Engineer: Which surface does this antibody Fv cover on the Actinomycetes acyl carrier protein?

Target sequence: MDARFSDLIKSVAELPDSFTVLPEHDLKADLDIDSLRLIDVLLAVEDEFGVELEEDALARIETAGDLYVEIEKVAAA

Starting design: VH: QVQLVQSGAEVKKPGASVKLSCKASGFTLRYAAVSWVRQAPGQGLEWMGEIRISNGNTNYAQKFQGRVTITADTSTSTAYMELSSLRSEDTAVYYCARALPDVYGGESEQLRYIIVSWGQGTLVTVSS VL: DIQMTQSPSSLSASVGDKVTITCHASQGINNDLAWYQQKPGKAPKPLIYAASTLHSGVPSRFSGGGSGADYTLTISSLQPEDFATYYCQQYDSYPLTFGQGTKVEIK

Here is the predicted structure of the unmutated complex.
Amino acid sequence: MDARFSDLIKSVAELPDSFTVLPEHDLKADLDIDSLRLIDVLLAVEDEFGVELEEDALARIETAGDLYVEIEKVAAA
Amino acid sequence: QVQLVQSGAEVKKPGASVKLSCKASGFTLRYAAVSWVRQAPGQGLEWMGEIRISNGNTNYAQKFQGRVTITADTSTSTAYMELSSLRSEDTAVYYCARALPDVYGGESEQLRYIIVSWGQGTLVTVSS
Amino acid sequence: DIQMTQSPSSLSASVGDKVTITCHASQGINNDLAWYQQKPGKAPKPLIYAASTLHSGVPSRFSGGGSGADYTLTISSLQPEDFATYYCQQYDSYPLTFGQGTKVEIK
Repeated sequence: MDARFSDLIKSVAELPDSFTVLPEHDLKADLDIDSLRLIDVLLAVEDEFGVELEEDALARIETAGDLYVEIEKVAAA
Repeated sequence: QVQLVQSGAEVKKPGASVKLSCKASGFTLRYAAVSWVRQAPGQGLEWMGEIRISNGNTNYAQKFQGRVTITADTSTSTAYMELSSLRSEDTAVYYCARALPDVYGGESEQLRYIIVSWGQGTLVTVSS
Repeated sequence: DIQMTQSPSSLSASVGDKVTITCHASQGINNDLAWYQQKPGKAPKPLIYAASTLHSGVPSRFSGGGSGADYTLTISSLQPEDFATYYCQQYDSYPLTFGQGTKVEIK
């Protein structure tokens, strides 16, 4: 995963810089990112990567890896 | 840092219309819905309707159906509420509110929206 | 329409008291319930969503509970700044509806 993405996750989740975000980390259960914090992550990611996710992409997101895949799909398009 | 800035107070006569604005400052309305909620003097909160920014879909309380129009301009991050055929009982403070979706439901058509911030309110006075 | 009924309509309490406000929905609302605090002349402030989840920056003396149709807001140790009117609101189905409010006064 891109370091910019991992840094945004840690910033919103208030995790230490030493924390390693893994693709299998569950956003809610492992990283304490509830629905409202997830929107903050999405906005920060969209700004940093210059992409816009559709609402239907939100339903496919459970892990940090899931979110990163959705970003890559839009960036490739 | 996140602010909803509403247009200024209005004084109207019965039968007139009013159009209020609600501008997002410091953030985009992306992913959001904008609700409009009013409060008559000394009274509780009354939901009027909302617009989903992603698709422009609106929902109105039945009481206001036919008199209220809620719109948004995504290029300026501004929502609007227009209320027509004003009466003295429409005298109230009108709030806009930013709502965000509960995304962990797994069903996009059943997204429910949670109010996370409120504008400062706009007093509309309707008097003869 | 889902009717939301708060109890009590008003109360007086001393600093340090435990205060409990209830909110009854006319049908089950699946924990899609929010609480707001409003001080005179100010916009409402979000306190709680999803029945029990505190918004960021809300003091831990506030807590939410309940399920189905019956919900509570608790202030574990009332502070002078907690003088306000409190509203519950369901967001389970349209139209969105608020309770009538509970005014909390400090003795």

Analyst: A largely helical patch, where target Leu36, Leu38, Ile39, Leu42, Leu43 and Leu58 are bordered by acidic Asp34, Glu46, Glu52 and Glu55. Numbering is sequential along each chain. Every structure and outcome here is a computed prediction, not an assay result.

Engineer: Heavy-chain p.Ser108Pro/p.Glu109Gly replaces CDR-H3 residues with no steady target contact. What happens to binding?

Analyst: Predicted binding increases, making this mutant the incumbent. Pro108 grazes target Ala59, Gly109 makes no steady contact, and heavy-chain Leu111 now meets target Leu58. Reshaping the loop or shedding negative charge may contribute.

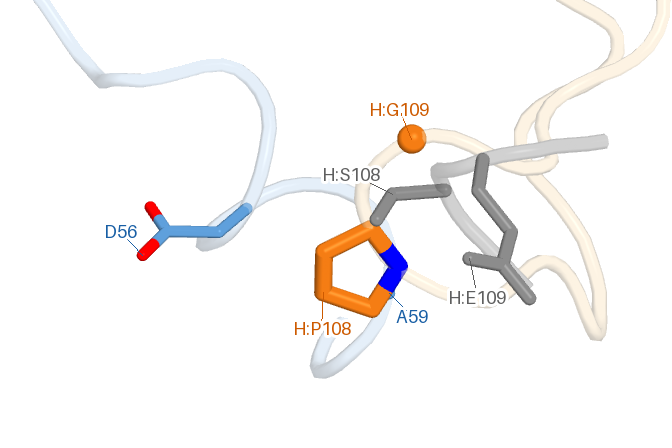
Heavy-chain p.Ser108Pro/p.Glu109Gly near target Asp56 and Ala59, with old side chains gray, new ones orange and target residues blue. Only one of the repeated predictions is pictured each time, with dashes for its possible hydrogen bonds; some don't hold up in repeat predictions, and the text doesn't count them.

Engineer: In CDR-H3, Pro101 rests on target Ile39 and Asp102 hydrogen-bonds to target Ser35. Does heavy-chain p.Pro101Ser/p.Asp102Gln help or hurt?

Analyst: It hurts badly in the prediction, leaving no reliable pose. Losing proline's rigidity and nonpolar surface is one possible cause.

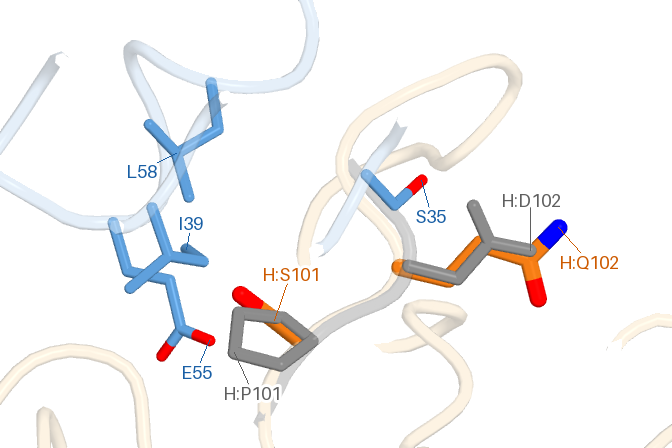
Heavy-chain p.Pro101Ser/p.Asp102Gln with target Ser35, Ile39, Glu55 and Leu58.

Engineer: Is heavy-chain p.Arg52Tyr/p.Ile114Val an upgrade or a downgrade? Arg52 in CDR-H2 grazes target Glu55, and Ile114 in CDR-H3 grazes target Leu36.

Analyst: Neither; a predicted sideways move, so the incumbent stays. Both faint contacts vanish, perhaps offset by new hydrogen bonds from light-chain Tyr49 to the target backbone.

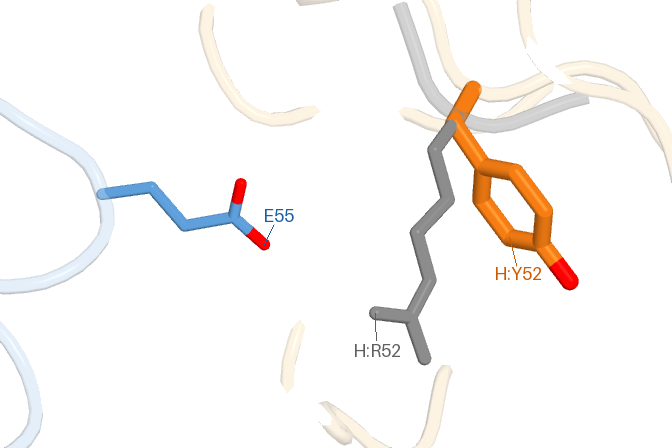
Heavy-chain p.Arg52Tyr beside target Glu55.

Engineer: Heavy-chain Pro108 brushes target Ala59, while light-chain framework Tyr49 hydrogen-bonds to target Asp34 and lies against Leu36. Which way does heavy-chain p.Pro108Phe with light-chain p.Tyr49Phe push binding?

Analyst: Nowhere; predicted binding stays put. Phe108 finds no steady partner. Phe49 keeps ring contact with both target residues, suggesting the hydroxyl is dispensable.

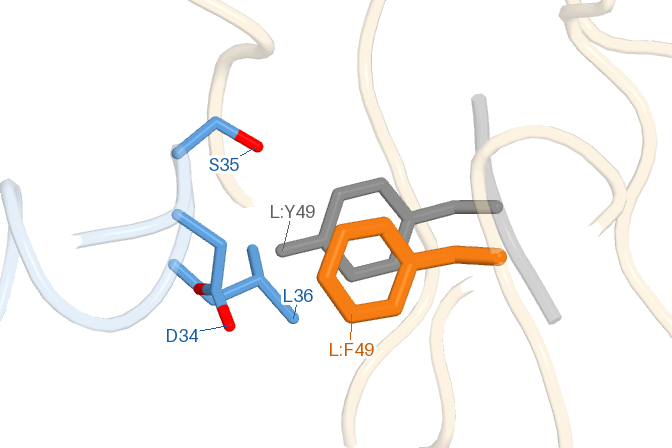
Light-chain p.Tyr49Phe with target Asp34, Ser35 and Leu36.

Engineer: Heavy-chain p.Pro101Gly/p.Pro108Tyr replaces the prolines touching target Ile39 and, faintly, Ala59. What happens to binding?

Analyst: Predicted binding decreases. Gly101 only skims target Ser35, Tyr108 has no steady contact, and heavy-chain Leu111 leaves target Leu58. Since an aromatic at 108 was tolerated before, losing Pro101 seems the likelier cause.

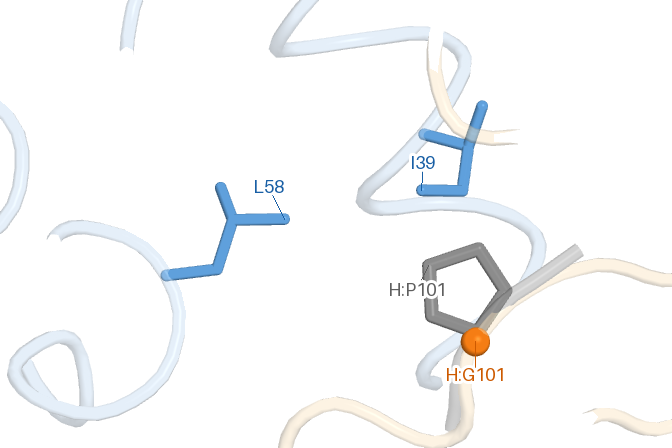
Heavy-chain p.Pro101Gly with target Ile39 and Leu58.

Engineer: Does heavy-chain p.Val103Asp/p.Pro108Asp help or hurt? Val103, in CDR-H3, sits against target Leu38 and Leu58, and Pro108 grazes target Ala59.

Analyst: It is predicted to hurt severely, and no convincing pose emerges. Burying a carboxylate among leucines is probably costly, and both aspartates add negative charge facing an acidic target.

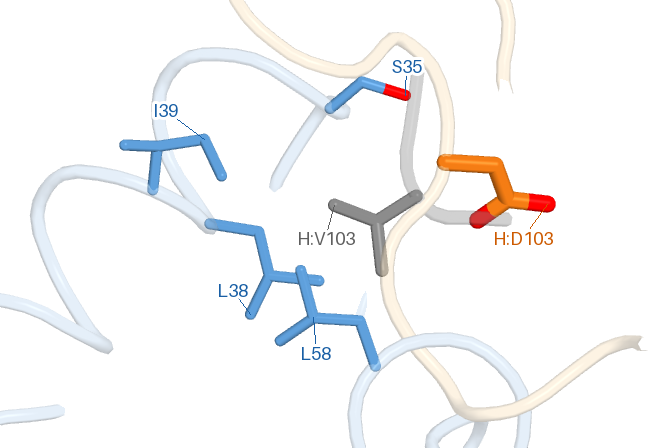
Heavy-chain p.Val103Asp, laid onto the incumbent's pose, with target Ser35, Leu38, Ile39 and Leu58.

Engineer: Asp102 hydrogen-bonds to target Ser35, while Gly106 in the same loop has no steady contact. Is heavy-chain p.Asp102Val/p.Gly106Ser an upgrade or a downgrade?

Analyst: Neither, by prediction. Val102 just reaches target Ser35, and Ser106 brushes target Ala59. The lost hydrogen bond appears expendable.

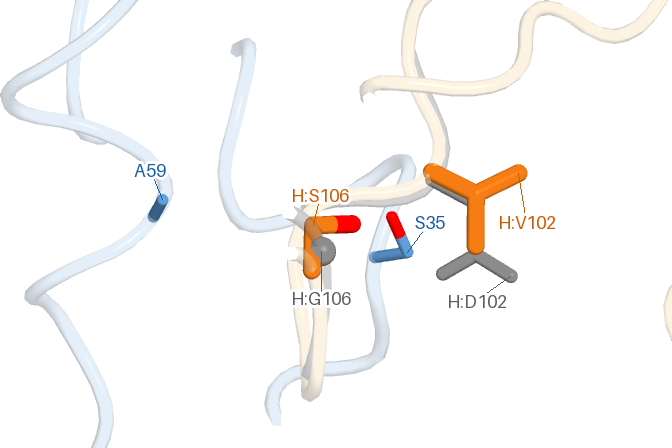
Heavy-chain p.Asp102Val/p.Gly106Ser with target Ser35 and Ala59.

Engineer: In which direction does heavy-chain p.Asn57Lys/p.Leu111Trp push binding? Asn57 in CDR-H2 lacks steady contact, and Leu111 in CDR-H3 lies against target Glu55 and Leu58.

Analyst: Upward in the prediction, giving a new incumbent. Trp111 keeps both partners, and heavy-chain Tyr31 and Pro108 gain target Ile39 and Glu55 respectively. However, heavy-chain Val103 loses target Leu58, and Tyr113 its hydrogen bond to target Glu55. The broad indole may fit better, though Lys57 could add attraction from a distance.

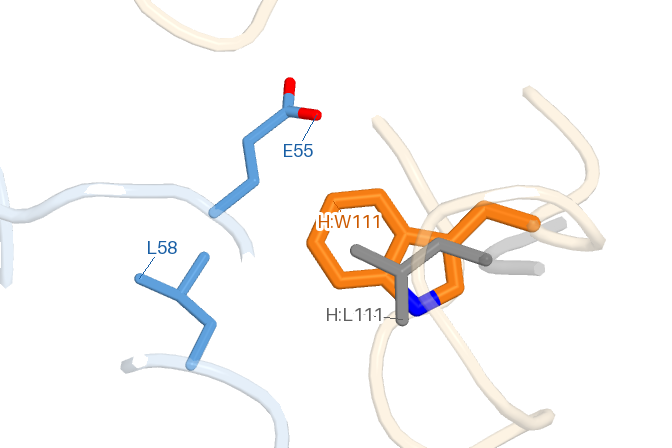
Heavy-chain p.Leu111Trp with target Glu55 and Leu58.

Engineer: Heavy-chain Arg52 now forms a salt bridge with target Glu55, and light-chain Thr53 in CDR-L2 grazes target Asp34. What does heavy-chain p.Arg52Lys with light-chain p.Thr53Asn do to binding?

Analyst: Predicted binding stays put. Neither replacement holds a steady contact, and heavy-chain Val103 loses its backbone hydrogen bond to target Ser35. The contacts don't explain why this costs so little.

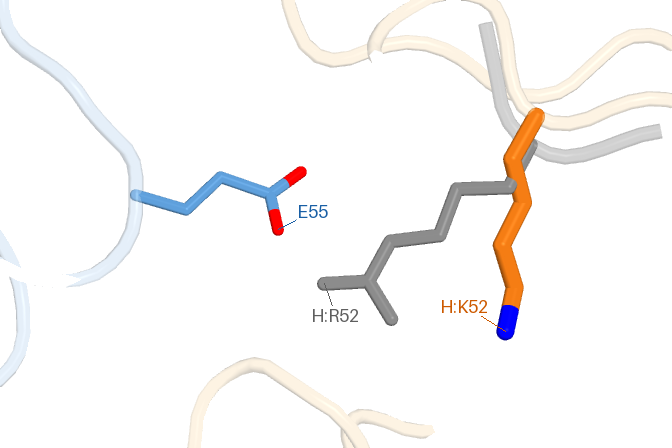
Heavy-chain p.Arg52Lys beside target Glu55.

Engineer: Does heavy-chain p.Arg30Leu/p.Tyr104Glu help or hurt? Arg30 in CDR-H1 touches target Leu43, pairs with Glu46 and Glu52, and hydrogen-bonds to Leu53's backbone. Tyr104 in CDR-H3 covers target Lys28, Asp34, Ser35 and Leu38, and hydrogen-bonds to Ile33's backbone.

Analyst: It hurts, as modelled. Leu30 still touches target Leu43 and Glu52 but loses the polar bonds. Glu104 keeps only target Lys28, through a salt bridge that apparently cannot repay the combined losses.

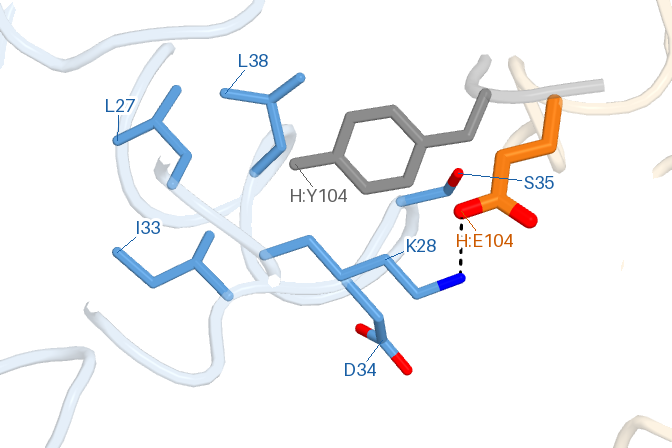
Heavy-chain p.Tyr104Glu with target Lys28, Ile33, Asp34, Ser35 and Leu38.

Engineer: Heavy-chain p.Tyr104Gly/p.Pro108Ile replaces that same ring and the proline now against target Glu55. Upgrade or downgrade?

Analyst: A predicted downgrade. Gly104 merely skims target Ser35, Ile108 meets target Asp56, and heavy-chain Arg30 leaves target Leu43. The missing ring probably leaves a gap.

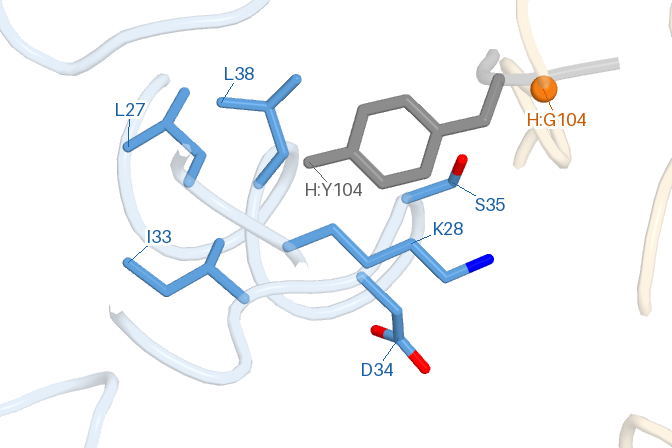
Heavy-chain p.Tyr104Gly with target Lys28, Ile33, Asp34, Ser35 and Leu38.

Engineer: Tyr31 in CDR-H1 contacts target Ile39, Leu42, Leu43 and Leu58 and hydrogen-bonds to Glu46, while Arg52 pairs with target Glu55. Which way does heavy-chain p.Tyr31Ile/p.Arg52Lys push binding?

Analyst: Downward, by prediction. Ile31 retains only target Ile39, and Lys52 has no steady partner. That lysine was tolerated earlier, pointing to the lost reach and hydroxyl of Tyr31.

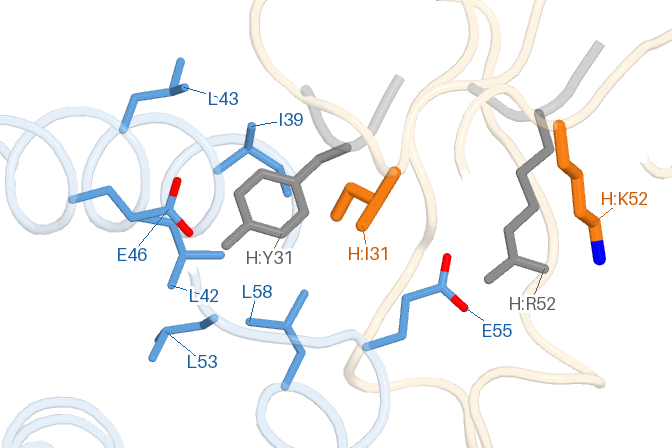
Heavy-chain p.Tyr31Ile/p.Arg52Lys with target Ile39, Leu42, Leu43, Glu46, Glu55 and Leu58.

Engineer: Heavy-chain p.Tyr31Asn/p.Tyr104Val replaces both tyrosines, one by target Leu42 and the other by target Leu38. What happens to binding?

Analyst: Predicted binding falls sharply, with no trustworthy pose. These smaller side chains presumably cannot cover what the rings did.

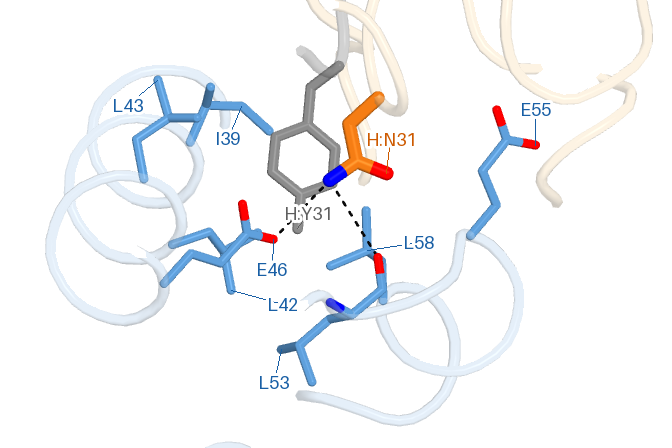
Heavy-chain p.Tyr31Asn with target Ile39, Leu42, Leu43, Glu46 and Leu58.

Engineer: Does heavy-chain p.Tyr104Thr/p.Ile114Ser help or hurt? Tyr104 spans target Lys28 to Leu38, and Ile114 now rests on target Leu36.

Analyst: It hurts greatly in the prediction. Thr104 only brushes target Ser35, Ser114 loses target Leu36, and heavy-chain Arg30 leaves target Leu43. Stripping nonpolar surface from both sites probably compounds the damage.

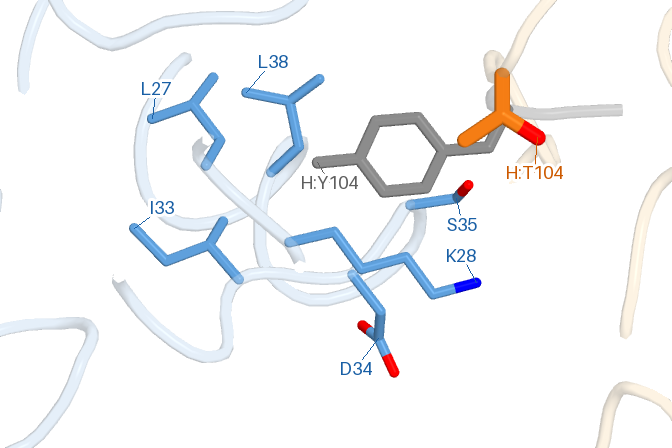
Heavy-chain p.Tyr104Thr with target Lys28, Ile33, Asp34, Ser35 and Leu38.

Engineer: Heavy-chain Arg30 bridges target Glu46 and Glu52, and light-chain Tyr49 contacts target Asp34 and Leu36. Is heavy-chain p.Arg30Tyr with light-chain p.Tyr49Arg an upgrade or a downgrade?

Analyst: A large predicted downgrade. Tyr30 only grazes target Glu52, Leu53 and Glu55. Arg49 pairs with target Asp34 and keeps Leu36, so the broken salt bridges at heavy-chain 30 are the stronger suspect.

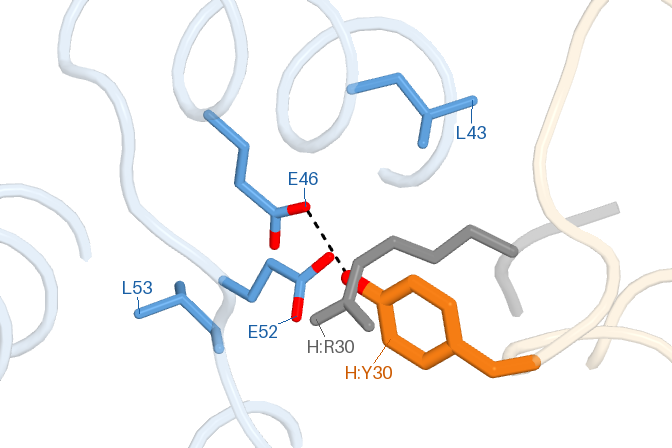
Heavy-chain p.Arg30Tyr with target Leu43, Glu46, Glu52 and Leu53.

Engineer: In which direction does heavy-chain p.Arg52Lys/p.Gly106Ala push binding? Arg52 pairs with target Glu55, and Gly106 has no steady contact.

Analyst: Upward, as computed, and this mutant becomes the incumbent. Lys52 keeps the salt bridge this time, and Ala106 brushes target Ala59. Alanine might steady the loop, but these contacts don't explain the gain, and neither mutation is isolated.

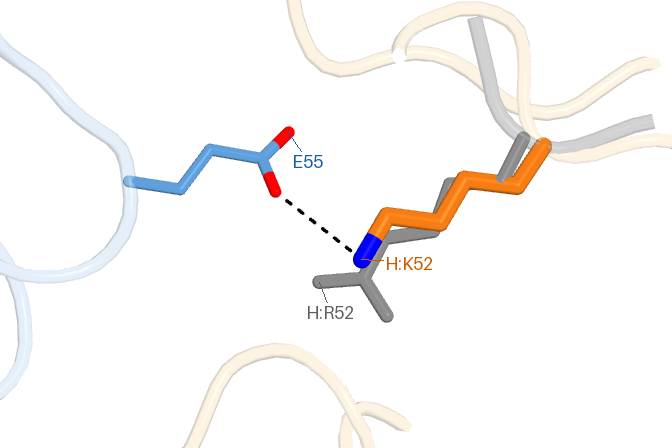
Heavy-chain p.Arg52Lys beside target Glu55.

Engineer: In CDR-H3, Trp111 lies against target Glu55 and Leu58, and Val116 against target Leu36. What does heavy-chain p.Trp111Thr/p.Val116Thr do to binding?

Analyst: Predicted binding drops steeply. Thr116 keeps target Leu36, but Thr111 only grazes target Glu55, which also loses heavy-chain Lys52 and Pro108. Some contacts form elsewhere, yet the indole's bulk seems hard to replace.

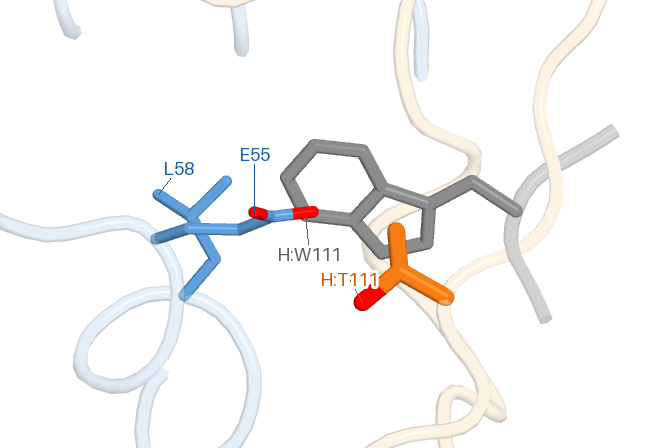
Heavy-chain p.Trp111Thr with target Glu55 and Leu58.

Engineer: Which design comes out best?

Analyst: The one carrying heavy-chain p.Arg52Lys/p.Asn57Lys/p.Gly106Ala/p.Ser108Pro/p.Glu109Gly/p.Leu111Trp. It is predicted to bind far better than the start, with a confidently modelled interface.

Final design: VH: QVQLVQSGAEVKKPGASVKLSCKASGFTLRYAAVSWVRQAPGQGLEWMGEIKISNGKTNYAQKFQGRVTITADTSTSTAYMELSSLRSEDTAVYYCARALPDVYGAEPGQWRYIIVSWGQGTLVTVSS VL: DIQMTQSPSSLSASVGDKVTITCHASQGINNDLAWYQQKPGKAPKPLIYAASTLHSGVPSRFSGGGSGADYTLTISSLQPEDFATYYCQQYDSYPLTFGQGTKVEIK

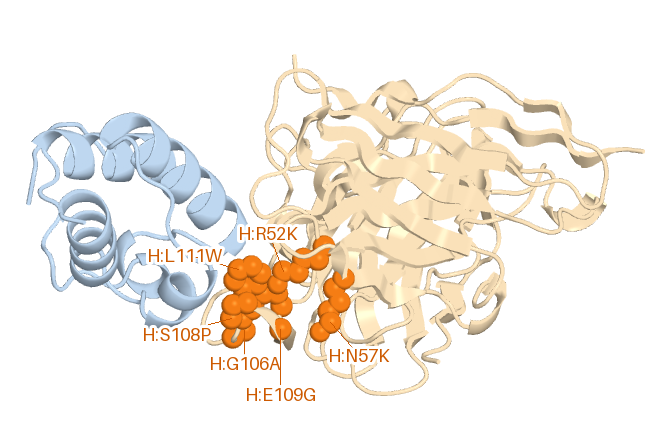
The final complex, with the target pale blue, the binder pale orange and side chains differing from the start as orange spheres.

Engineer: So what does this target want from a binder?

Analyst: The predictions favor broad nonpolar contact with positive charge at the rim, though paired mutations make individual credit an inference. On the heavy chain, that means tyrosine at 31 over target Ile39, Leu42 and Leu43, tyrosine at 104 by target Leu38, and a bulky hydrophobe such as tryptophan at 111 against target Leu58. They also favor heavy-chain Arg30 bridging target Glu46 and Glu52, Pro101 on target Ile39, and nonpolar cover for target Leu36.

Heavy-chain 52, 102 and 108 and the light-chain Tyr49 hydroxyl look more forgiving. The predictions argue against shrinking the heavy-chain aromatics, removing Arg30's charge or Pro101's ring, and putting an acid among the target's leucines at heavy-chain 103.